The binding site on this bacterial HepT-like domain-containing protein mixes aromatic and aliphatic side chains with charges of both signs. A nanobody has to cover the greasy parts without stranding those charges away from water or a partner.

Target: MKELEQIAELIGEIHKTRFMLEKIDVFYREFKESDFAVLGKKRTTGIILAEILTDFYTCVETLFLRISQFFENSLKPDKWHSELLRKMTIDIEGVRKAVISDQSYAILVELMKFRHFKRYYFEFDYDWDKLEFLEKKYNDVRYLLNKDLDAFESFLKAQNLPVYIA

Starting nanobody: QVQLQESGGGLVQAGGSLRLSCAAAGRTVSDLIIGWFRQAPGKEREFVGTMFWSDGDTYYADSVKGRFIISRDNAKNTVYLQMNSLKPEDTAVYYCAALEDTPDDNFEYQYWGQGTQVTVSS

This is the structural model for those sequences.
């Protein structure tokens, strides 16, 4: 009973996260079609893109923390961000299936590193070559991550299928 | 625990070069995020650049981009700051810092060296 309710709650958290990621992507598309289309590569449009990229990553990381806490009763507090992403790529036998592909992982690592840099960078004049690289990766991972989360949700739903339904 | 020790500071003329070293000791360093910071007299500590030890990727403050290069020697557990085209404005105490991956949202560098003085004369 509690396990089934807890799995349903985790599926609900996945849906909430995907809704939030969609809202971020709607804002990104509007930005590209309006402000960026008029202004181009500027300091201000660079700031906006940097915020979109880091908000996307933070939203994804929050979900991975919830998944990790759900399946791994104790997250080790002394190694968290990089180990969290890496753990999401592996099947944990008897516990859970991998949450993301290696392709998604490689992109998310780049976004994680950019977020760390951004925390110490207060000049607000981002390198547009770097921003364009990350923007391309963001667009790629939106597609890959949606596929990964579809597969992981199917895994979770299979865990909930009662024997007596058949 | 990580212990950091900077070396290689000194007096150099404007336009010159200097290489700082930061030796890391204690635990395995492969997952550290290394930062270089500097503090001029009467000013707040300023970010210079960062290096992710795992893959060697680097990011720099605008004031030093193109002039300073962060690198590593995995065999020696040592990070370097190569400072080229030095200016009097680069005069400061330079600090090496390390950040471990933790669940703490502070994201503050946890381990700091004692600093090494760099003085650039005109």
């Amino acid at each position: 009973m509690k396990e089934l309710e807890q799995i349903a709650e985790l599926i609900g958290e996945i849906h909430k996260t995907r809704f939030m990621l969609e809202k971020i992507d709607v804002f990104y598309r509007e930005f590209k079609e309006s402000d960026f289309a008029v202004l181009g590569k500027k300091r201000t449009t660079g700031i906006i893109l940097a915020e979109i990229l880091t908000d996307f990553y933070t939203c994804v990381e929050t979900l991975f923390l919830r998944i990790s806490q759900f399946f791994e009763n104790s997250l080790k507090p002394d190694k968290w961000h990089s180990e969290l992403l890496r753990k999401m790529t592996i099947d944990i036998e008897g516990v859970r299936k991998a949450v993301i592909s290696d392709q998604s992982y490689a992109i998310l690592v780049e976004l994680m590193k950019f977020r760390h840099f951004k925390r110490y960078y207060f000049e607000f004049d981002y390198d547009w070559d770097k921003l364009e690289f990350l923007e391309k990766k963001y667009n790629d991972v939106r597609y890959l991550l949606n596929k990964d989360l579809d597969a992981f949700e199917s895994f979770l739903k299979a865990q909930n299928l009662p024997v007596y339904i058949a | 625990q990580v212990q950091l020790q900077e070396s290689g500071g000194g007096l150099v003329q404007a336009g010159g070069s200097l290489r700082l070293s930061c030796a890391a000791a204690g635990r395995t360093v492969s997952d550290l995020i290394i930062g270089w910071f500097r503090q001029a007299p009467g000013k707040e500590r300023e970010f210079v650049g960062t290096m992710f030890w795992s893959d060697g990727d680097t990011y720099y403050a605008d004031s030093v981009k193109g002039r300073f290069i962060i690198s590593r020697d995995n065999a020696k557990n040592t990070v370097y700051l190569q400072m080229n085209s030095l200016k009097p404005e680069d005069t400061a105490v330079y600090y090496c810092a390390a950040l471990e991956d933790t669940p703490d949202d502070n994201f503050e560098y946890q381990y700091w060296g004692q600093g090494t003085q760099v003085t650039v004369s005109s």

Every structure and binding outcome here was computed, not measured. Numbering runs sequentially along each chain, rather than following an antibody scheme. Mutated residues always belong to the binder, and the residues they touch belong to the target. Each trial was compared with the template, the best design up to that point.

## Trial 1: positions 59 and 107

Y59→I replaced a CDR2 ring lying against K113, F114, F117 and K130. F107→W replaced a CDR3 ring that touched H81 and R119. The predicted outcome was a loss of affinity, so the template stayed. W107 added contacts with M112 and H116, but I59 kept only F117. The shorter, branched isoleucine probably could not span the tyrosine's patch.

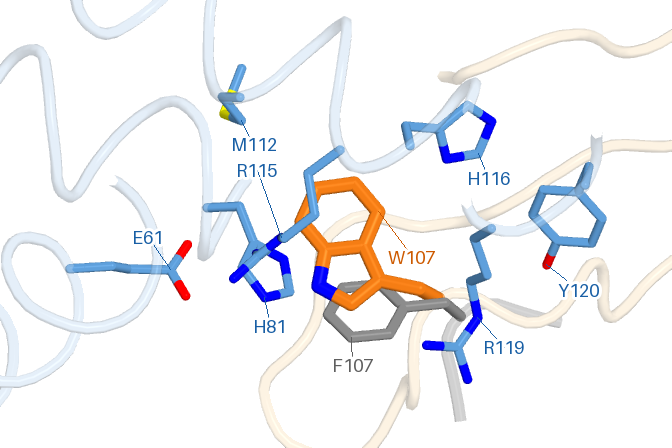
F107→W near target H81, M112, H116 and R119, with the old side chain gray, the new one orange and the target's residues blue. Here and below, any dashes link polar atoms that lie close in one sampled model; the text goes by what most predictions agree on, which may be fewer bonds.

## Trial 2: positions 31, 103 and 107

D31→N removed a CDR1 salt bridge to K79. In CDR3, P103→Y replaced a proline resting on P77 and W80, and F107→R replaced the ring beside H81 and R119. Predicted binding increased, and this became the template. The pose shifted, and Y103 settled against E61, L65 and L84, while N31 had no steady partner and R107 made only a backbone hydrogen bond to R119. Covering two leucines with a ring plausibly helped, though no mutation was isolated.

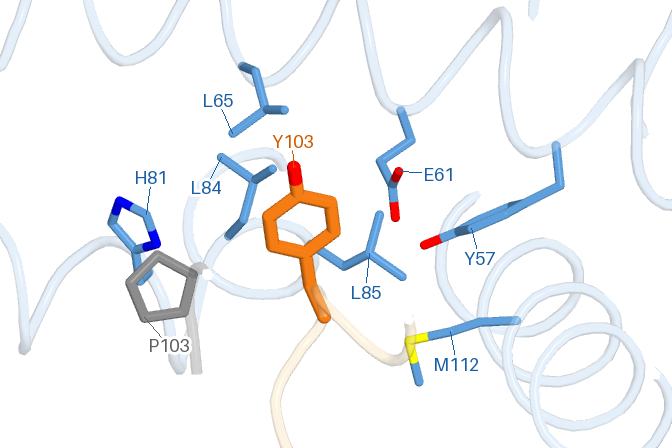
P103→Y near target E61, L65 and L84, with the old binder laid onto the new pose.

## Trial 3: positions 50, 52, 59 and 107

T50→V, F52→K and Y59→P altered CDR2, where T50 grazed H116, F52 lay against K113 and H116, and Y59 covered its four-residue patch. R107→S changed the residue bonded through its backbone to R119. Against the template, this variant likely lost heavily on binding and was dropped. No reliable complex was predicted. Losing two rings and placing a lysine beside target K113 were plausible causes.

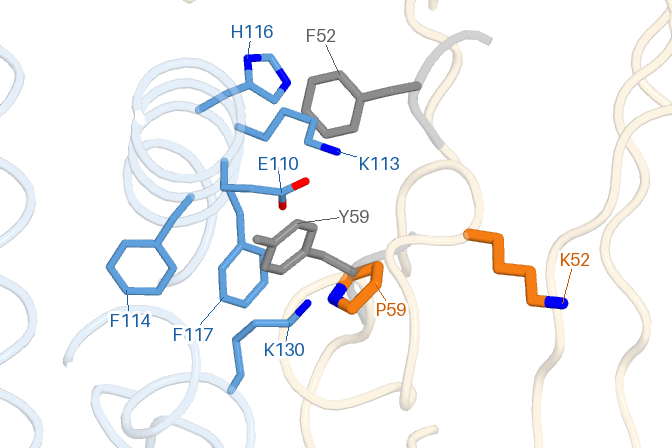
Y59→P and F52→K near target K113, H116 and F117, laid onto the earlier pose.

## Trial 4: positions 30 and 57

S30→D changed a CDR1 residue with no steady contact. D57→E lengthened a CDR2 acid that paired with K113 while sitting near the like-charged E110. This form was predicted to grip the target about as tightly, and the template was kept. D30 found no partner. E57 formed salt bridges to both K113 and K130 but lost its packing against K113, perhaps an even trade.

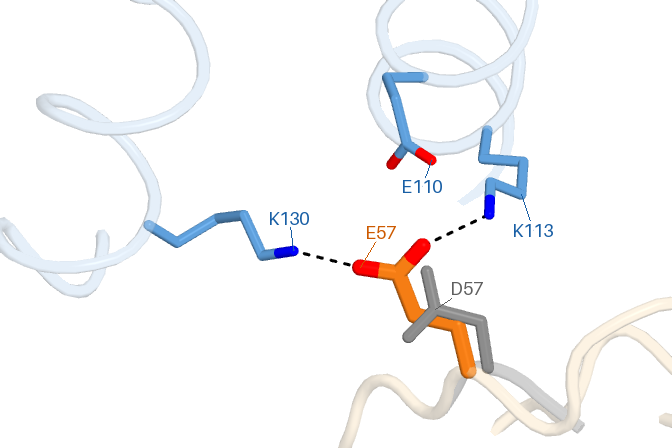
D57→E near target E110, K113 and K130.

## Trial 5: positions 105 and 109

D105→F removed a CDR3 acid that paired with R115 and bonded through its backbone to R119. Y109→H replaced a CDR3 tyrosine that hydrogen-bonded to H116 and leaned on H116 and Y120. The pair was expected to weaken binding greatly and was discarded. The pose moved, and neither new residue held a steady contact. Phenylalanine cannot form the salt bridge, and histidine probably lacked the tyrosine's reach.

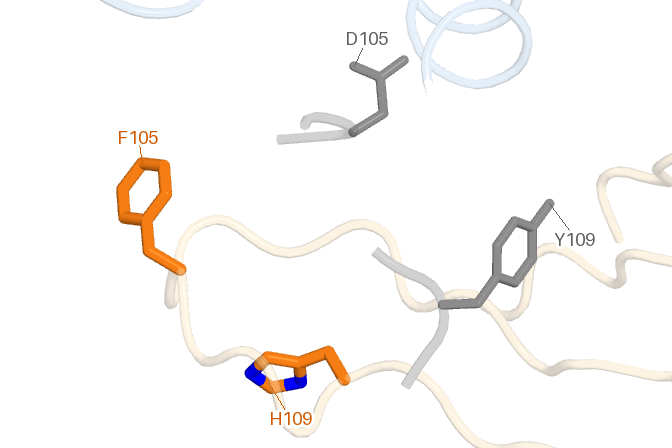
D105→F and Y109→H, with the old binder laid onto the new pose and no target residue close enough to draw.

## Trial 6: positions 99 and 105 to 107

Four CDR3 mutations came together: L99→Y, D105→W, N106→D and R107→Q. L99 had brushed H116, the other three made backbone bonds to R119, and D105 also paired with R115. This binder was predicted to bind less avidly than the template, which stayed. Y99 gained a hydrogen bond to H116, but the R115 salt bridge and position 106's backbone bond vanished, which may have outweighed it.

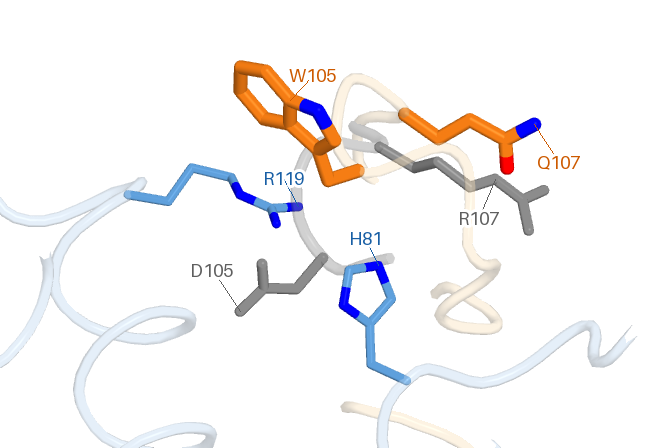
D105→W and R107→Q near target H81 and R119, with the old binder laid onto the new pose.

## Trial 7: positions 52, 102, 103 and 107

F52→Q removed the ring against K113 and H116, and Y103→W enlarged the one against E61, L65 and L84. T102→L changed a residue skimming H81, S82 and M112, and R107→L one with a backbone bond to R119. The predicted outcome was a large loss of affinity, leaving the template unchanged. No dependable pose emerged. Lost packing at 52 or crowding in CDR3 could have been responsible.

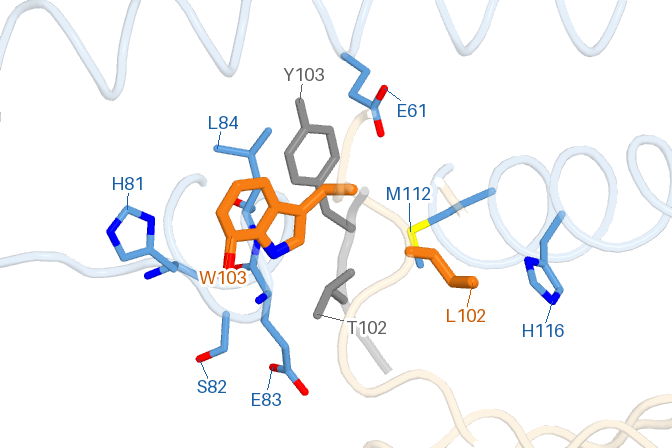
Y103→W and T102→L near target E61, H81, L84 and M112.

## Trial 8: positions 55, 103, 105 and 107

D55→Q in CDR2 and D105→N neutralized the acids paired with K113 and R115, respectively. Y103→K replaced the ring on the leucines, and R107→H changed the residue bonded to R119. Predicted binding decreased sharply, and the variant was set aside. H107 touched R119 and Y120, but Q55 only grazed the target, and K103 and N105 had no steady contacts. Two lost salt bridges and the lost leucine contacts probably all counted.

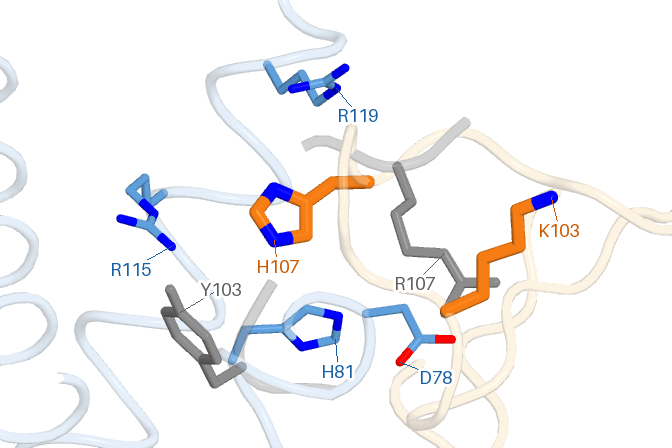
Y103→K and R107→H near target H81, R115 and R119, with the old binder laid onto the new pose.

## Trial 9: positions 101, 103, 107 and 108

In CDR3, D101→Y replaced an acid that just reached M112, and Y103→F removed the hydroxyl from the ring against E61, L65 and L84. R107→S changed the residue bonded to R119, and E108→T one that brushed R119 and Y120. Against the template, this variant likely won on binding and took its place. Y101 packed against M112, F103 kept both leucines, and S107 and T108 made only light contact. A ring probably suited the methionine better than a carboxylate, though the credit could not be divided.

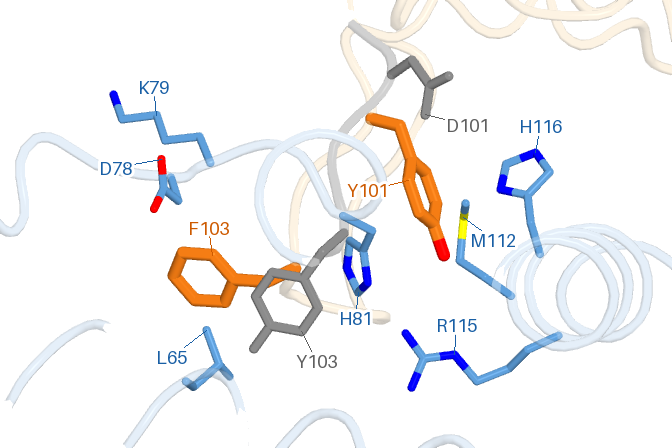
Y103→F and D101→Y near target L65, M112 and R115, with the old binder laid onto the new pose.

## Trial 10: positions 33 and 109

I33→R in CDR1 and Y109→W changed two residues that pressed against H116, with Y109 also hydrogen-bonding to it and touching Y120. This form was predicted to grip far less tightly and was not kept. The complex could not be modelled with confidence. Both replacements were bulkier, so they may have crowded the histidine.

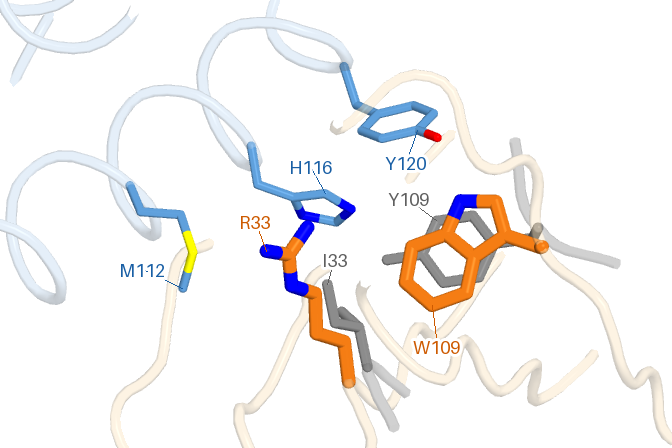
Y109→W and I33→R near target M112, H116 and Y120.

## Trial 11: positions 31, 57 and 107

N31→M and S107→N changed light contacts, the first with S82 and the second with R119 and Y120. D57→R reversed the charge paired with K113. The set was expected to weaken binding severely, and the template stood. No trustworthy pose was found. Repulsion between the arginine and target K113 was a reasonable suspect, despite the nearby E110.

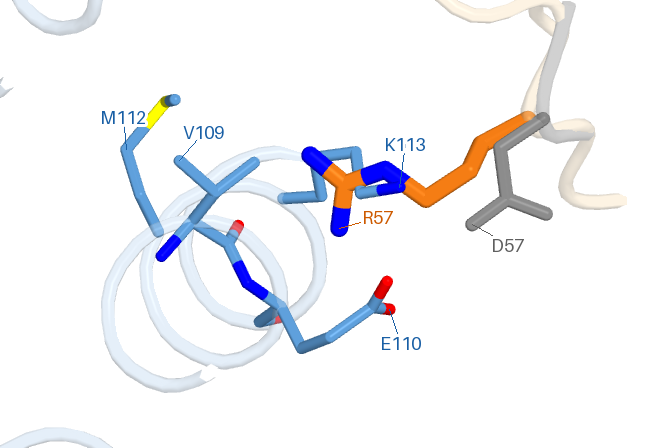
D57→R near target E110 and K113, laid onto the earlier pose.

## Trial 12: positions 52 and 57

F52→V shrank the side chain against K113 and H116, while D57→E lengthened the acid paired with K113. This binder was predicted to bind much less avidly than the template and was dropped. It had no convincing pose. Because D57→E had been tolerated in trial 4, on an earlier template, the missing ring at 52 was the likelier cause.

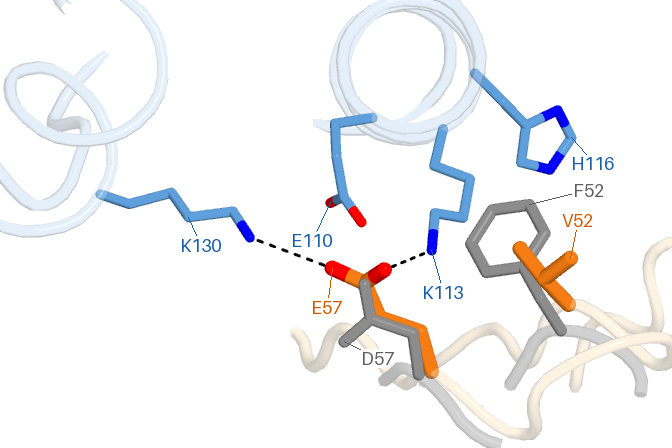
D57→E and F52→V near target K113, H116 and K130.

## Trial 13: positions 52, 59, 105 and 107

F52→A and Y59→I removed the two CDR2 rings that met K113 and its neighbors. D105→S changed a residue touching R115 and R119, and S107→T one that grazed R119 and Y120. The predicted outcome was a steep loss of affinity, so nothing was carried forward. The binder could not be placed reliably, probably because the smaller side chains left the surface around K113 uncovered.

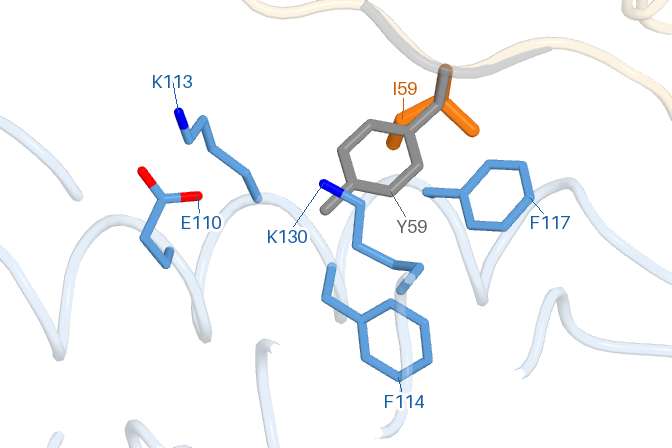
Y59→I near target K113, F114, F117 and K130, laid onto the earlier pose.

## Trial 14: positions 103 and 108

F103→Y restored the hydroxyl on the ring against L65 and L84, and T108→E restored the acid at a position brushing Y120. Predicted binding increased, making this the template. Both residues kept the same partners, so their own contacts did not explain the gain. Nearby, binder Y101 gained a hydrogen bond to R115, and binder T102 and D104 made backbone bonds to L84 and E61, respectively. The loop may have seated better.

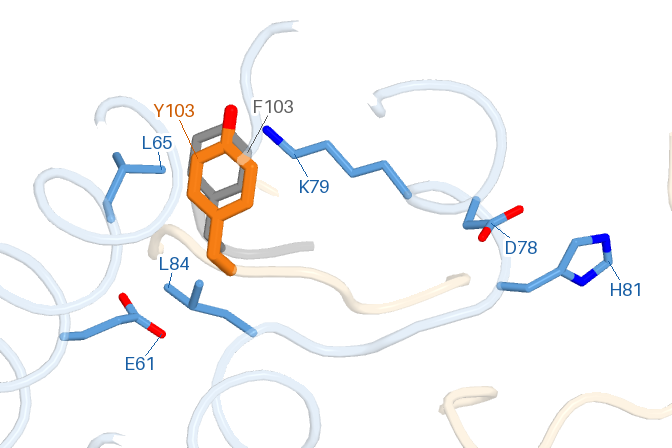
F103→Y near target E61, L65 and L84.

## Trial 15: positions 30, 33, 50 and 109

S30→R changed a residue without a steady partner. I33→P, T50→N and Y109→L changed three that touched H116, with Y109 also reaching Y120. Against the template, this variant likely lost badly on binding and was discarded. The pose shifted: P33 and N50 stayed near H116, but L109 moved to W80, and binder D62 lost its hydrogen bonds to Y121 and E123. Losing the tyrosine's ring and hydroxyl may have loosened the interface.

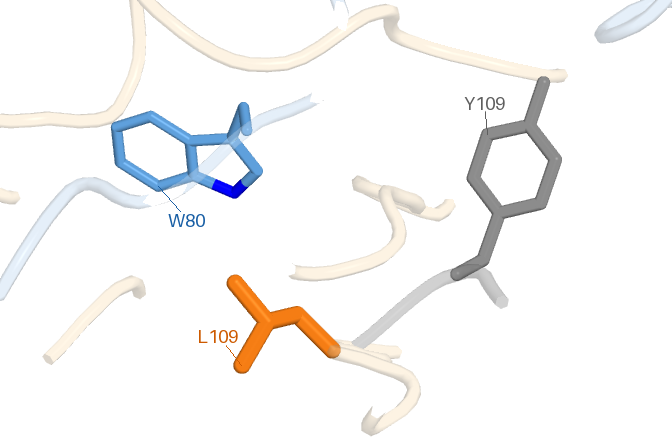
Y109→L near target W80, with the old binder laid onto the new pose.

## Trial 16: positions 27, 52 and 59

R27→Y replaced a CDR1 residue hydrogen-bonded to H81. F52→M replaced the ring against K113 and H116, and Y59→D the one spanning K113, F114, F117 and K130. This form was predicted to grip far less tightly, and the template remained. Y27 had no steady contact, and M52 traded H116 for M112. D59 kept F117 and gained a salt bridge to K130, which apparently could not offset the combined losses.

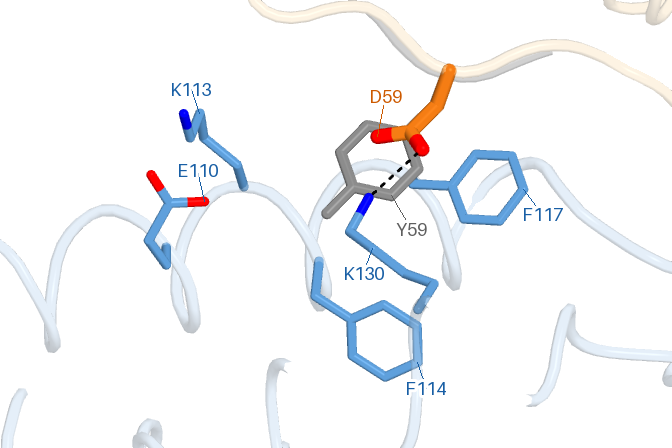
Y59→D near target K113, F114, F117 and K130.

## What the predictions favor

The best design came from trial 14. It carried D31→N, D101→Y, P103→Y and F107→S, and was predicted to bind far better than the starting nanobody, with a confidently modelled interface.

Final nanobody: QVQLQESGGGLVQAGGSLRLSCAAAGRTVSNLIIGWFRQAPGKEREFVGTMFWSDGDTYYADSVKGRFIISRDNAKNTVYLQMNSLKPEDTAVYYCAALEYTYDDNSEYQYWGQGTQVTVSS

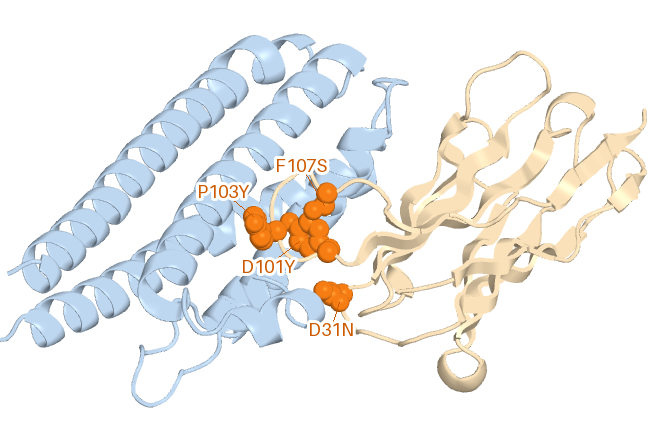
The final complex, with the target pale blue, the binder pale orange and side chains that differ from the start as orange spheres.

The predictions favored aromatic rings at binder positions 52 and 59, covering target K113, F114, H116 and F117, with acids at 55 and 57 to pair with K113. Binder I33 and Y109 held target H116, while the unmutated framework residues F37, F47 and D62 met the target's stretch from F117 to E123.

In CDR3, they favored a tyrosine at 101, against target M112 and hydrogen-bonded to E61 and R115, and a tyrosine or phenylalanine at 103 over L65 and L84. Every improved design kept D105, near target R115 and R119, whereas position 107 accepted both arginine and serine.

Most mutations were tested in groups, so the warnings are inferences. The predictions argued against removing the CDR2 rings, placing positive charge beside target K113, putting lysine at 103, and replacing D105 or Y109.